# Side-chain swaps in a minibinder for a MarR regulator

The target is a MarR family DNA-binding transcriptional regulator from an unclassified Brevibacterium.

Target sequence: MELGTADLRILWMFADGKSRTLKEIAAELSLEQSTVNRQINAAMAEGLLQRSRRSGDSAHEISRTEKGARIFEDDVATALTAFASGLDALGDRVDDFLEDFTRFVAAYGSAVRPDDSAVGSDTQ

Starting binder sequence: MSPREIAAFFMQNLVDFLEILVFLLRYTKDPKYRRIIKRLANIMFELGDIIEEQWKREGGDPDEEIEALLEQMKRLRRRFEEVADE

In silico complex, binder last:
């Protein structure tokens, strides 16, 4: 992604078309409000997000602009195409890949917990 | 690199990839891709559980970045469950 665009995480958050306050955005992303404010201001300066109104509820609501929606939809299409291309490269072997990954995860888990009965699992 | 540093490295990358998968699942309608994305995400959540357990077992000083990643993982799992049922 180019440096001139807003943080993808923020833009993708607004993909559902809902508005949010700065506090809600910060909470969802686990970011400090100062960081969120800078990123939102940059996105608004690029015309991707907008303040909806000065409600009596203390905080402005942020929402997508029409330009932001178009750019987001292009990003979604690009991401889906890239993911599909990766899966299509696997072809008939997609399920084998997933099964191998499952086996890797199981083996890794066994390696870090090699003796459940003697050590006592703390995960339950 | 210590075992905790290795776990932290894998956790960050796992969270980043899961954000993409959950995001894509919300917007793909093709049942073939939805099935594959769901399976992959479930495997990665299982790996995340193992890494979290490893992180907690290794002990050591609290790390705010890792704790934030663990919390983000929990939010991603909830979001995944909501989107996967559609």
């Amino acid at each position: 992604m180019e440096l001139g665009t807003a943080d993808l995480r923020i833009l993708w958050m607004f993909a559902d078309g809902k508005s949010r306050t700065l506090k809600e955005i910060a909470a969802e992303l686990s970011l400090e409000q100062s960081t969120v404010n800078r990123q939102i201001n940059a996105a608004m300066a690029e015309g991707l997000l907008q303040r909806s109104r000065r409600s009596g509820d203390s905080a402005h609501e942020i929402s997508r602009t029409e330009k932001g929606a178009r750019i987001f939809e292009d990003d979604v299409a690009t991401a889906l195409t890239a993911f599909a291309s990766g899966l299509d490269a696997l072809g008939d072997r997609v399920d084998d890949f997933l099964e191998d990954f499952t086996r890797f995860v199981a083996a890794y888990g066994s390696a870090v917990r090699p003796d459940d009965s003697a050590v006592g699992s703390d995960t339950q | 690199m210590s075992p905790r540093e290795i776990a932290a490295f894998f956790m960050q990358n796992l969270v980043d990839f899961l954000e993409i998968l959950v995001f894509l699942l919300r917007y793909t309608k093709d049942p073939k891709y939805r099935r594959i994305i769901k399976r992959l995400a479930n495997i990665m959540f299982e790996l995340g559980d193992i890494i979290e357990e490893q992180w907690k077992r290794e002990g050591g000083d609290p790390d705010e970045e890792i704790e934030a990643l663990l919390e983000q993982m929990k939010r991603l799992r909830r979001r995944f469950e909501e989107v996967a049922d559609e």

All structures and changes in binding described here are predictions, not measurements.

## I to V at position 36, D to S at position 61

What follows from shortening side chains in the binder's helix 2 and a loop?

Result: Predicted binding is essentially unchanged. V36 keeps the target's V94 but loses L87, apparently at little cost, while position 61 has no lasting contact either way. The starting design remains the parent, the best design so far, on which each variant is built.

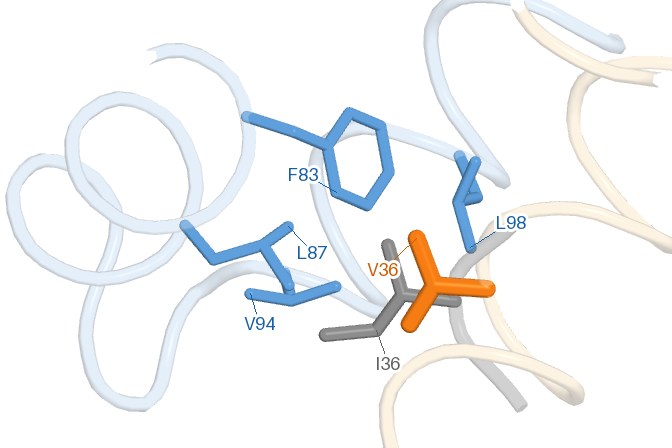
I to V at position 36 beside target L87 and V94, with the old side chain gray, the new one orange and target residues blue. Dashes in these pictures mark polar contacts in a single prediction; the text goes by what most predictions agree on, which may be fewer bonds.

## E to L at position 19, F to I at position 23

How do two aliphatic residues fare in helix 1?

Result: The predicted gain is large, and this variant becomes the parent. L19 gives up a salt bridge to the target's R9 but lies against T5, R9 and W12. I23 retains the target's W12 and V76 while releasing F72, and binder Q72 gains a hydrogen bond to R9. The surface around W12 seems to suit medium-sized nonpolar groups, though neither swap is tested alone.

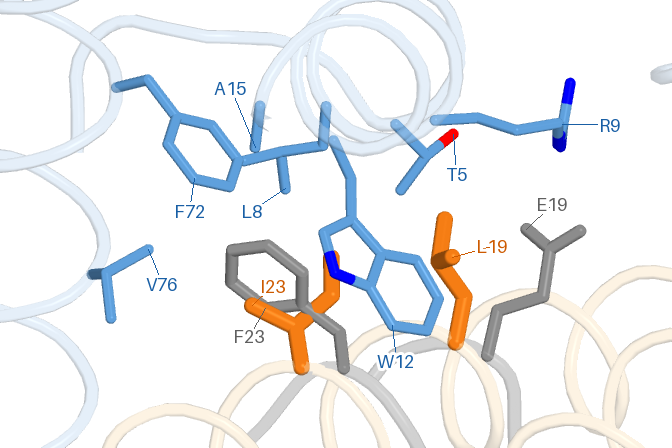
E to L at position 19 and F to I at position 23, near target T5, R9, W12 and V76.

## I to W at positions 23 and 36, T to I at position 28, Q to V at position 72

What does more hydrophobic bulk do?

Result: It is predicted to destabilize the complex greatly, so the parent stays. W23 keeps the target's W12 but loses V76, and V72 cannot hydrogen-bond to target R9. W36 adds a hydrogen bond to target D95, while I28 still meets target L80. Oversized rings or the missing bond to R9 may be responsible.

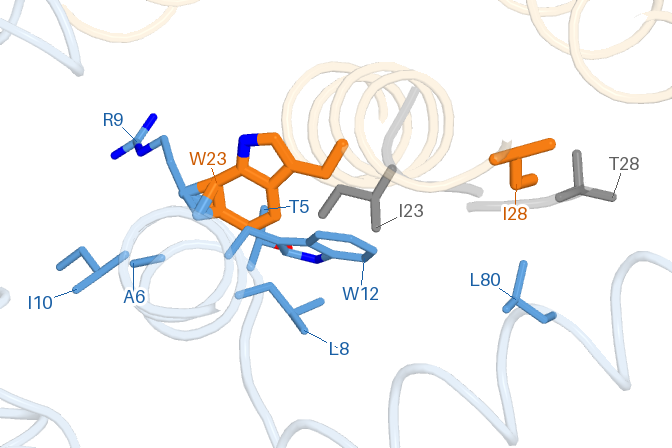
I to W at position 23 and T to I at position 28, with target R9, W12 and L80.

## V to T at position 22, Q to H at position 54

Does a hydroxyl in helix 1, paired with an imidazole in helix 2, matter?

Result: The score hardly moves, and neither swap is kept. T22, similar in shape to valine, still rests on the target's W12. H54 loses glutamine's hydrogen bond to target Y108 and only grazes V112, suggesting that this bond is dispensable.

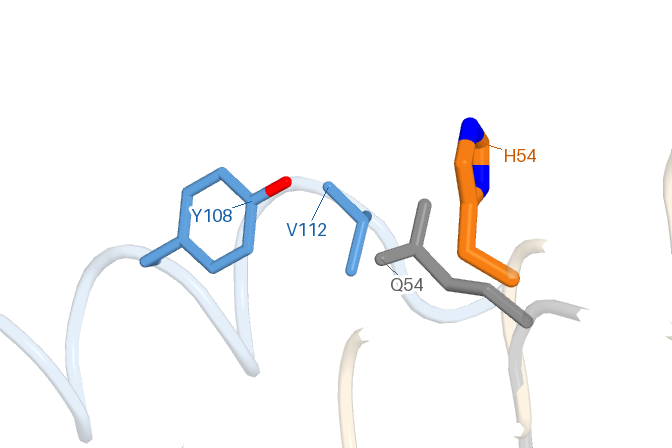
Q to H at position 54, beside target Y108 and V112.

## D to T at position 16, I to F at position 23, I to L at position 37, I to H at position 50

How do these swaps across helices 1 and 2 compare with the parent?

Result: The variant is far inferior by the score and is dropped. F23 loses the target's V76, as tryptophan did. T16 and L37 preserve contact with target T5 and F83, respectively, and H50 adds a hydrogen bond to the backbone of target V105. An aromatic ring at 23 is again a suspect, although the other swaps may contribute.

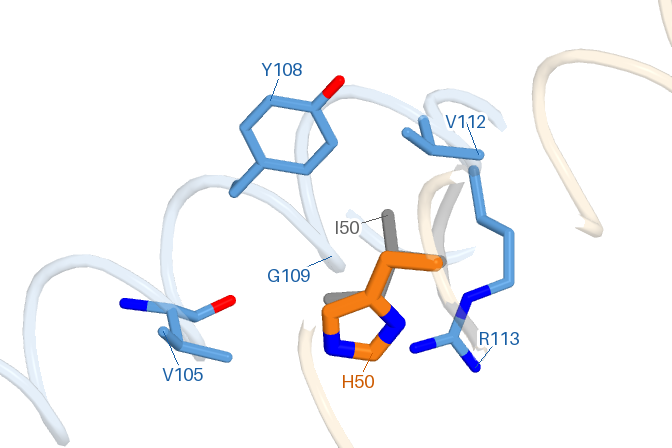
I to H at position 50, among target V105, Y108 and G109.

## I to V at positions 36 and 43, Q to R at position 54, E to R at position 71

What comes of two smaller hydrophobic residues and two new arginines?

Result: Together they are predicted to be harmless, but the parent stands. V36 reaches the target's L98, while V43 trades L98 for T102 and keeps F101 and V105. R54 loses the hydrogen bond to target Y108, and R71 only skims target S30. The valines appear to cover this nonpolar stretch adequately.

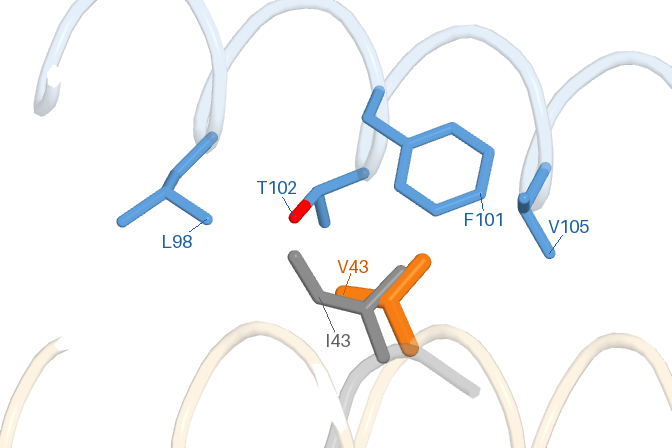
I to V at position 43, facing target L98, F101, T102 and V105.

## D to E at position 16, I to T at position 23, L to V at position 47, E to F at position 64

Which way do these swaps in all three helices move the prediction?

Result: They are computed to be unfavorable and are discarded. E16 and T23 gain hydrogen bonds to the target's T5 and W12, respectively, and F64 removes a negative charge near target E32. However, V47 no longer reaches target Y108. The new polar bonds may not repay the loss of nonpolar surface at 23 and 47.

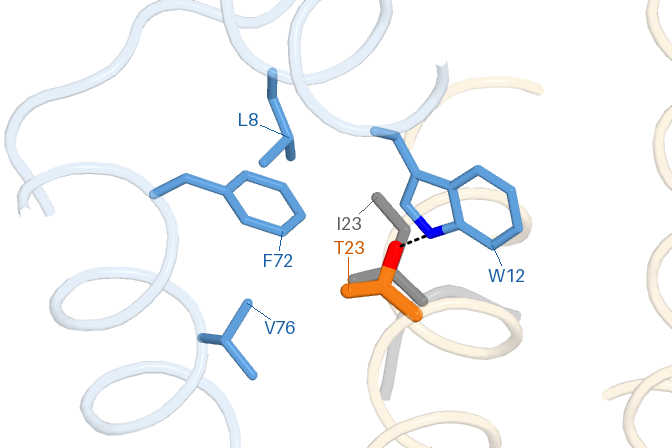
I to T at position 23, near target W12 and V76.

## I to R at position 43, I to N at position 50

What happens when two isoleucines of helix 2 turn polar?

Result: There is no clear predicted gain or loss, and the parent is retained. R43 leaves the target's L98 and V105 but touches F101 and T102. N50 hydrogen-bonds to the target's V105 backbone and R113, while binder E53 loses its salt bridge to R113. These changes may roughly cancel.

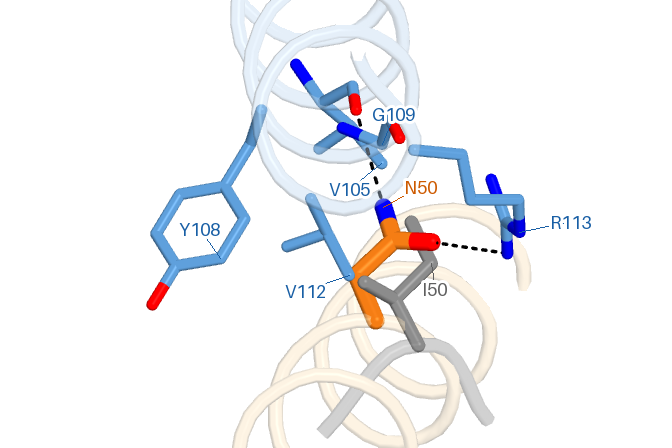
I to N at position 50, with target V105, Y108 and R113.

## Y to R at position 33, R to Y at position 39, E to L at position 64, E to Q at position 71

Does redistributing charge on helices 2 and 3 make a difference?

Result: The variant is about level by the score and is not adopted. R33 keeps the target's L87 but loses A84. Y39 exchanges a salt bridge with target D95 for a hydrogen bond to T102, perhaps an even trade. Neither L64 nor Q71 holds a consistent contact.

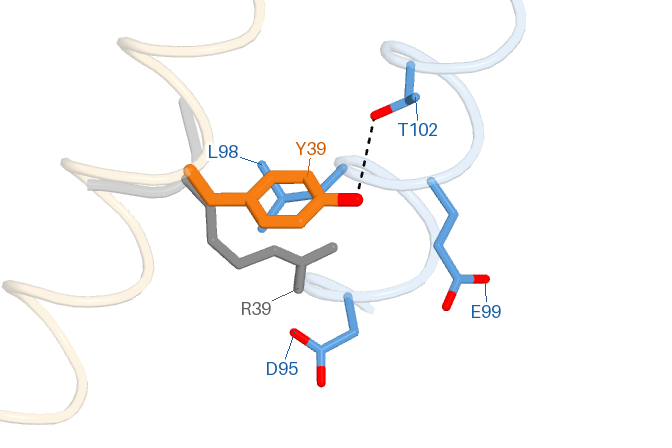
R to Y at position 39, beside target D95, L98 and T102.

## I to V at position 23, Q to E at position 72

How does the binder fare with a trimmed side chain in helix 1 and an acid in helix 3?

Result: The pair is computed to be neutral and is not carried forward. V23 retains the target's W12 but not V76, so a small aliphatic residue seems sufficient. E72 forms a salt bridge with target R9, but binder R75 now sits near that same positive charge, which may offset the attraction.

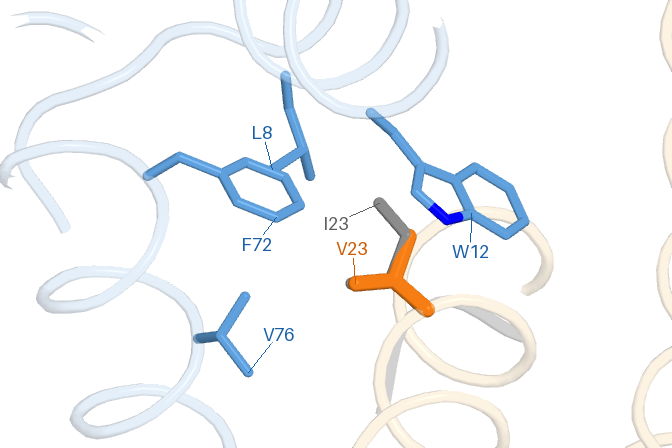
I to V at position 23, near target W12 and V76.

## K to R at position 32, M to L at position 44, I to N at position 50, Q to H at position 54

What is the effect of combining these swaps along helix 2?

Result: They are predicted to stabilize the complex, and all four enter the parent. N50 again hydrogen-bonds to the target's V105 backbone and R113, and this time H54 preserves the bond to target Y108. L44 meets target F101 as methionine did, while R32 just brushes target L87. N50 and H54 each appeared earlier in neutral variants, so the benefit may depend on the combination or on the other two swaps.

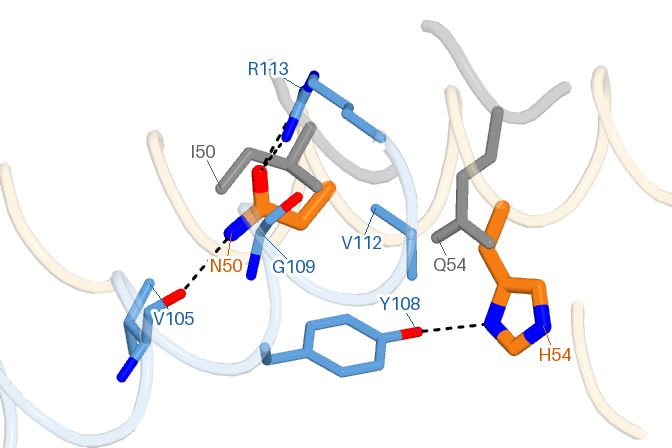
I to N at position 50 and Q to H at position 54, with target V105, Y108, V112 and R113.

## L to Q at position 19, Y to W at position 33, E to P at position 53, R to Y at position 75

How do an amide, two aromatic rings and a proline affect the new parent?

Result: The outcome is a predicted loss, and the swaps are dropped. Q19 bonds to the target's T5 backbone but abandons W12. P53 loses target V112 and R113, and proline may also distort helix 2. Y75 forfeits hydrogen bonds to target E28 and S30. W33 adds contact with target F83, apparently too little to compensate.

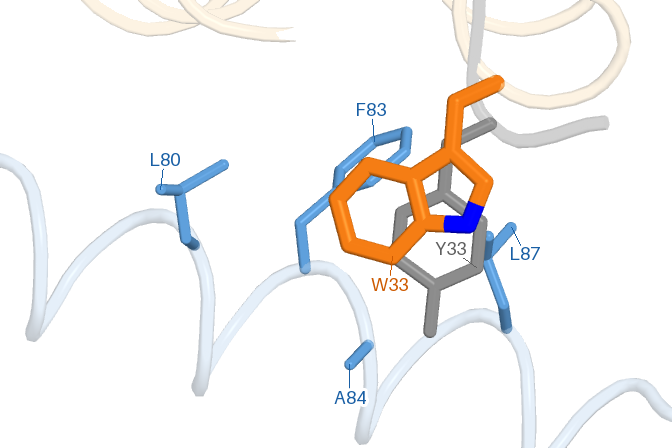
Y to W at position 33, among target L80, F83, A84 and L87.

## S to T at position 2, D to E at position 49

What do conservative swaps near the N-terminus and in helix 2 do?

Result: Computed binding stays about the same, and so the parent remains. Position 2 has no stable target partner, and either acid at 49 only grazes the target's R113. Both positions seem peripheral.

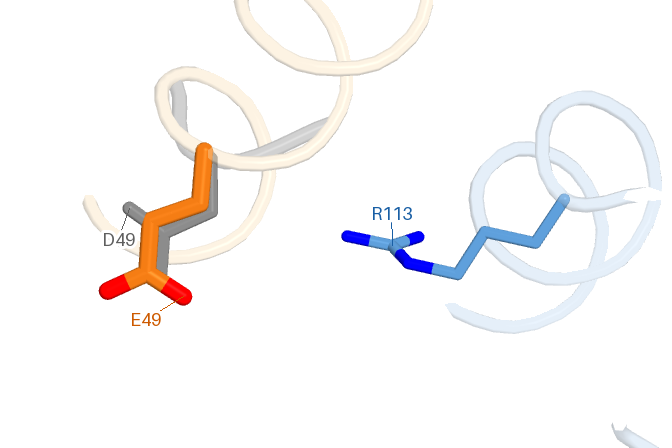
D to E at position 49, beside target R113.

## L to F at position 24, R to S at position 32, I to M at position 43, E to V at position 71

What follows from reshaping two hydrophobic residues and removing two charges?

Result: The set is predicted to be very harmful and is rejected. F24 touches the same target residues as leucine: A79, L80 and F83. M43 loses target V105, S32 leaves target L87, and V71 picks up target S30. These contacts do not readily explain so large a loss, though the ring at 24 may crowd a site that fits leucine.

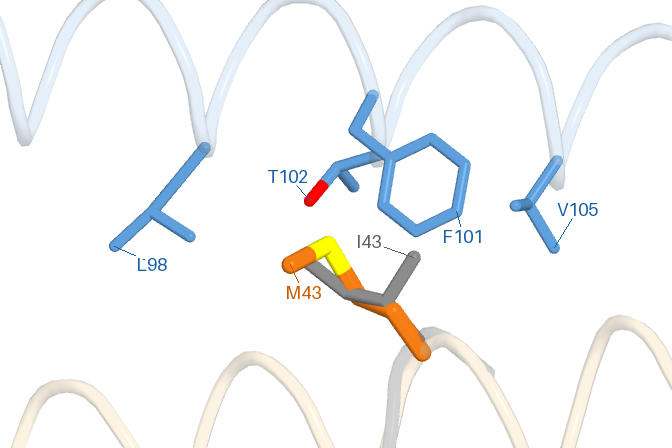
I to M at position 43, facing target L98, F101, T102 and V105.

## T to D at position 28, E to G at position 64

How does an acid in a loop fare alongside a glycine in helix 3?

Result: This variant is inferior by the score, leaving the parent in place. D28 still touches the target's L80, and position 64 has no regular partner. Elsewhere, binder Y33 loses target L80, and binder R57 loses its salt bridge to target D115. A charge against leucine or a more flexible helix could explain the cost.

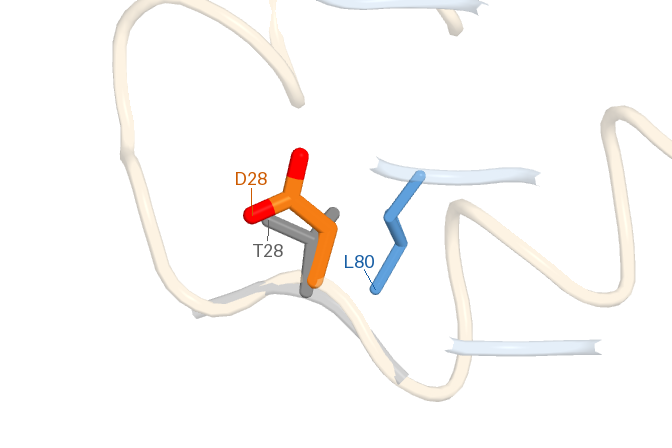
T to D at position 28, next to target L80.

## D to E at position 49, A to G at position 68

Does a longer acid in helix 2, with a different glycine in helix 3, change anything?

Result: The swaps are predicted to be harmless but bring no gain, and are left out. E49 hydrogen-bonds through its backbone to the target's R113, which requires no particular side chain. Position 68 makes no persistent contact, and glycine appears tolerable there.

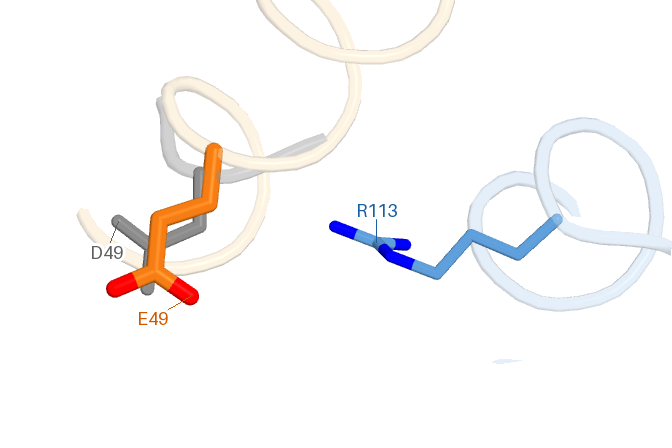
D to E at position 49, with target R113.

## R to S at position 26, R to Y at position 35

What happens when hydroxyl-bearing residues replace arginines in helices 1 and 2?

Result: The variant roughly ties with the parent by the score and is not kept. S26 gains a hydrogen bond to the target's W12. Y35 cannot form a salt bridge to target D95, and binder R39 loses its own. Those bridges may contribute little, or the new bond may compensate.

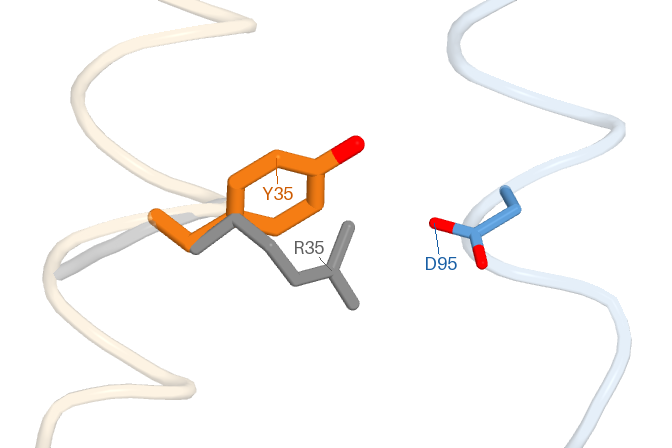
R to Y at position 35, beside target D95.

## The design and what the predictions favor

The best design carries E to L at position 19, F to I at position 23, K to R at position 32, M to L at position 44, I to N at position 50 and Q to H at position 54. It is far superior to the start by the score, and its interface is predicted with confidence.

Final binder sequence: MSPREIAAFFMQNLVDFLLILVILLRYTKDPRYRRIIKRLANILFELGDNIEEHWKREGGDPDEEIEALLEQMKRLRRRFEEVADE

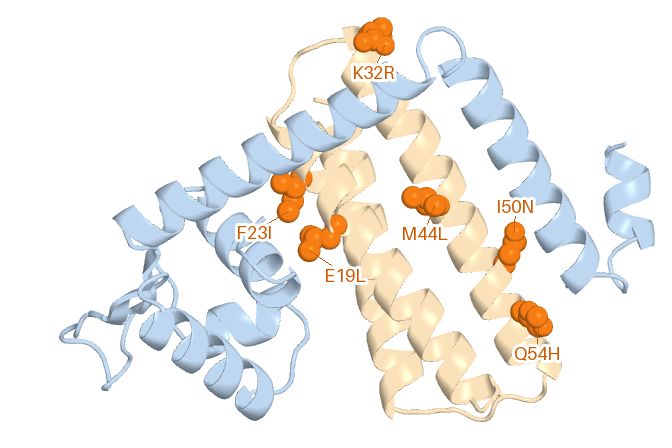
The whole final complex, with the target pale blue, the binder pale orange and side chains that differ from the start as orange spheres.

The predictions favor a largely aliphatic binding face. Binder L19 and I23 cover the target's W12, and binder L21, L24 and I37 gather around its F83, flanked by the binder's Y27 and Y33. Binder I36, L40, I43, L44 and L47 follow the nonpolar target surface from L87 to Y108.

At the edges, the favored design uses polar side chains: N50 and H54 for the target's V105 backbone, R113 and Y108, R57 for its D115 and D116, and Q72 and R75 for its R9, E28 and S30.

The predictions argue against aromatic rings at 23 or 24, polar residues at 19 or 23, a shorter side chain at 47, an acid at 28 and proline at 53, although each warning comes from swaps made in groups. Overall, they favor preserving a close nonpolar fit over adding bulk or hydrogen bonds at its expense.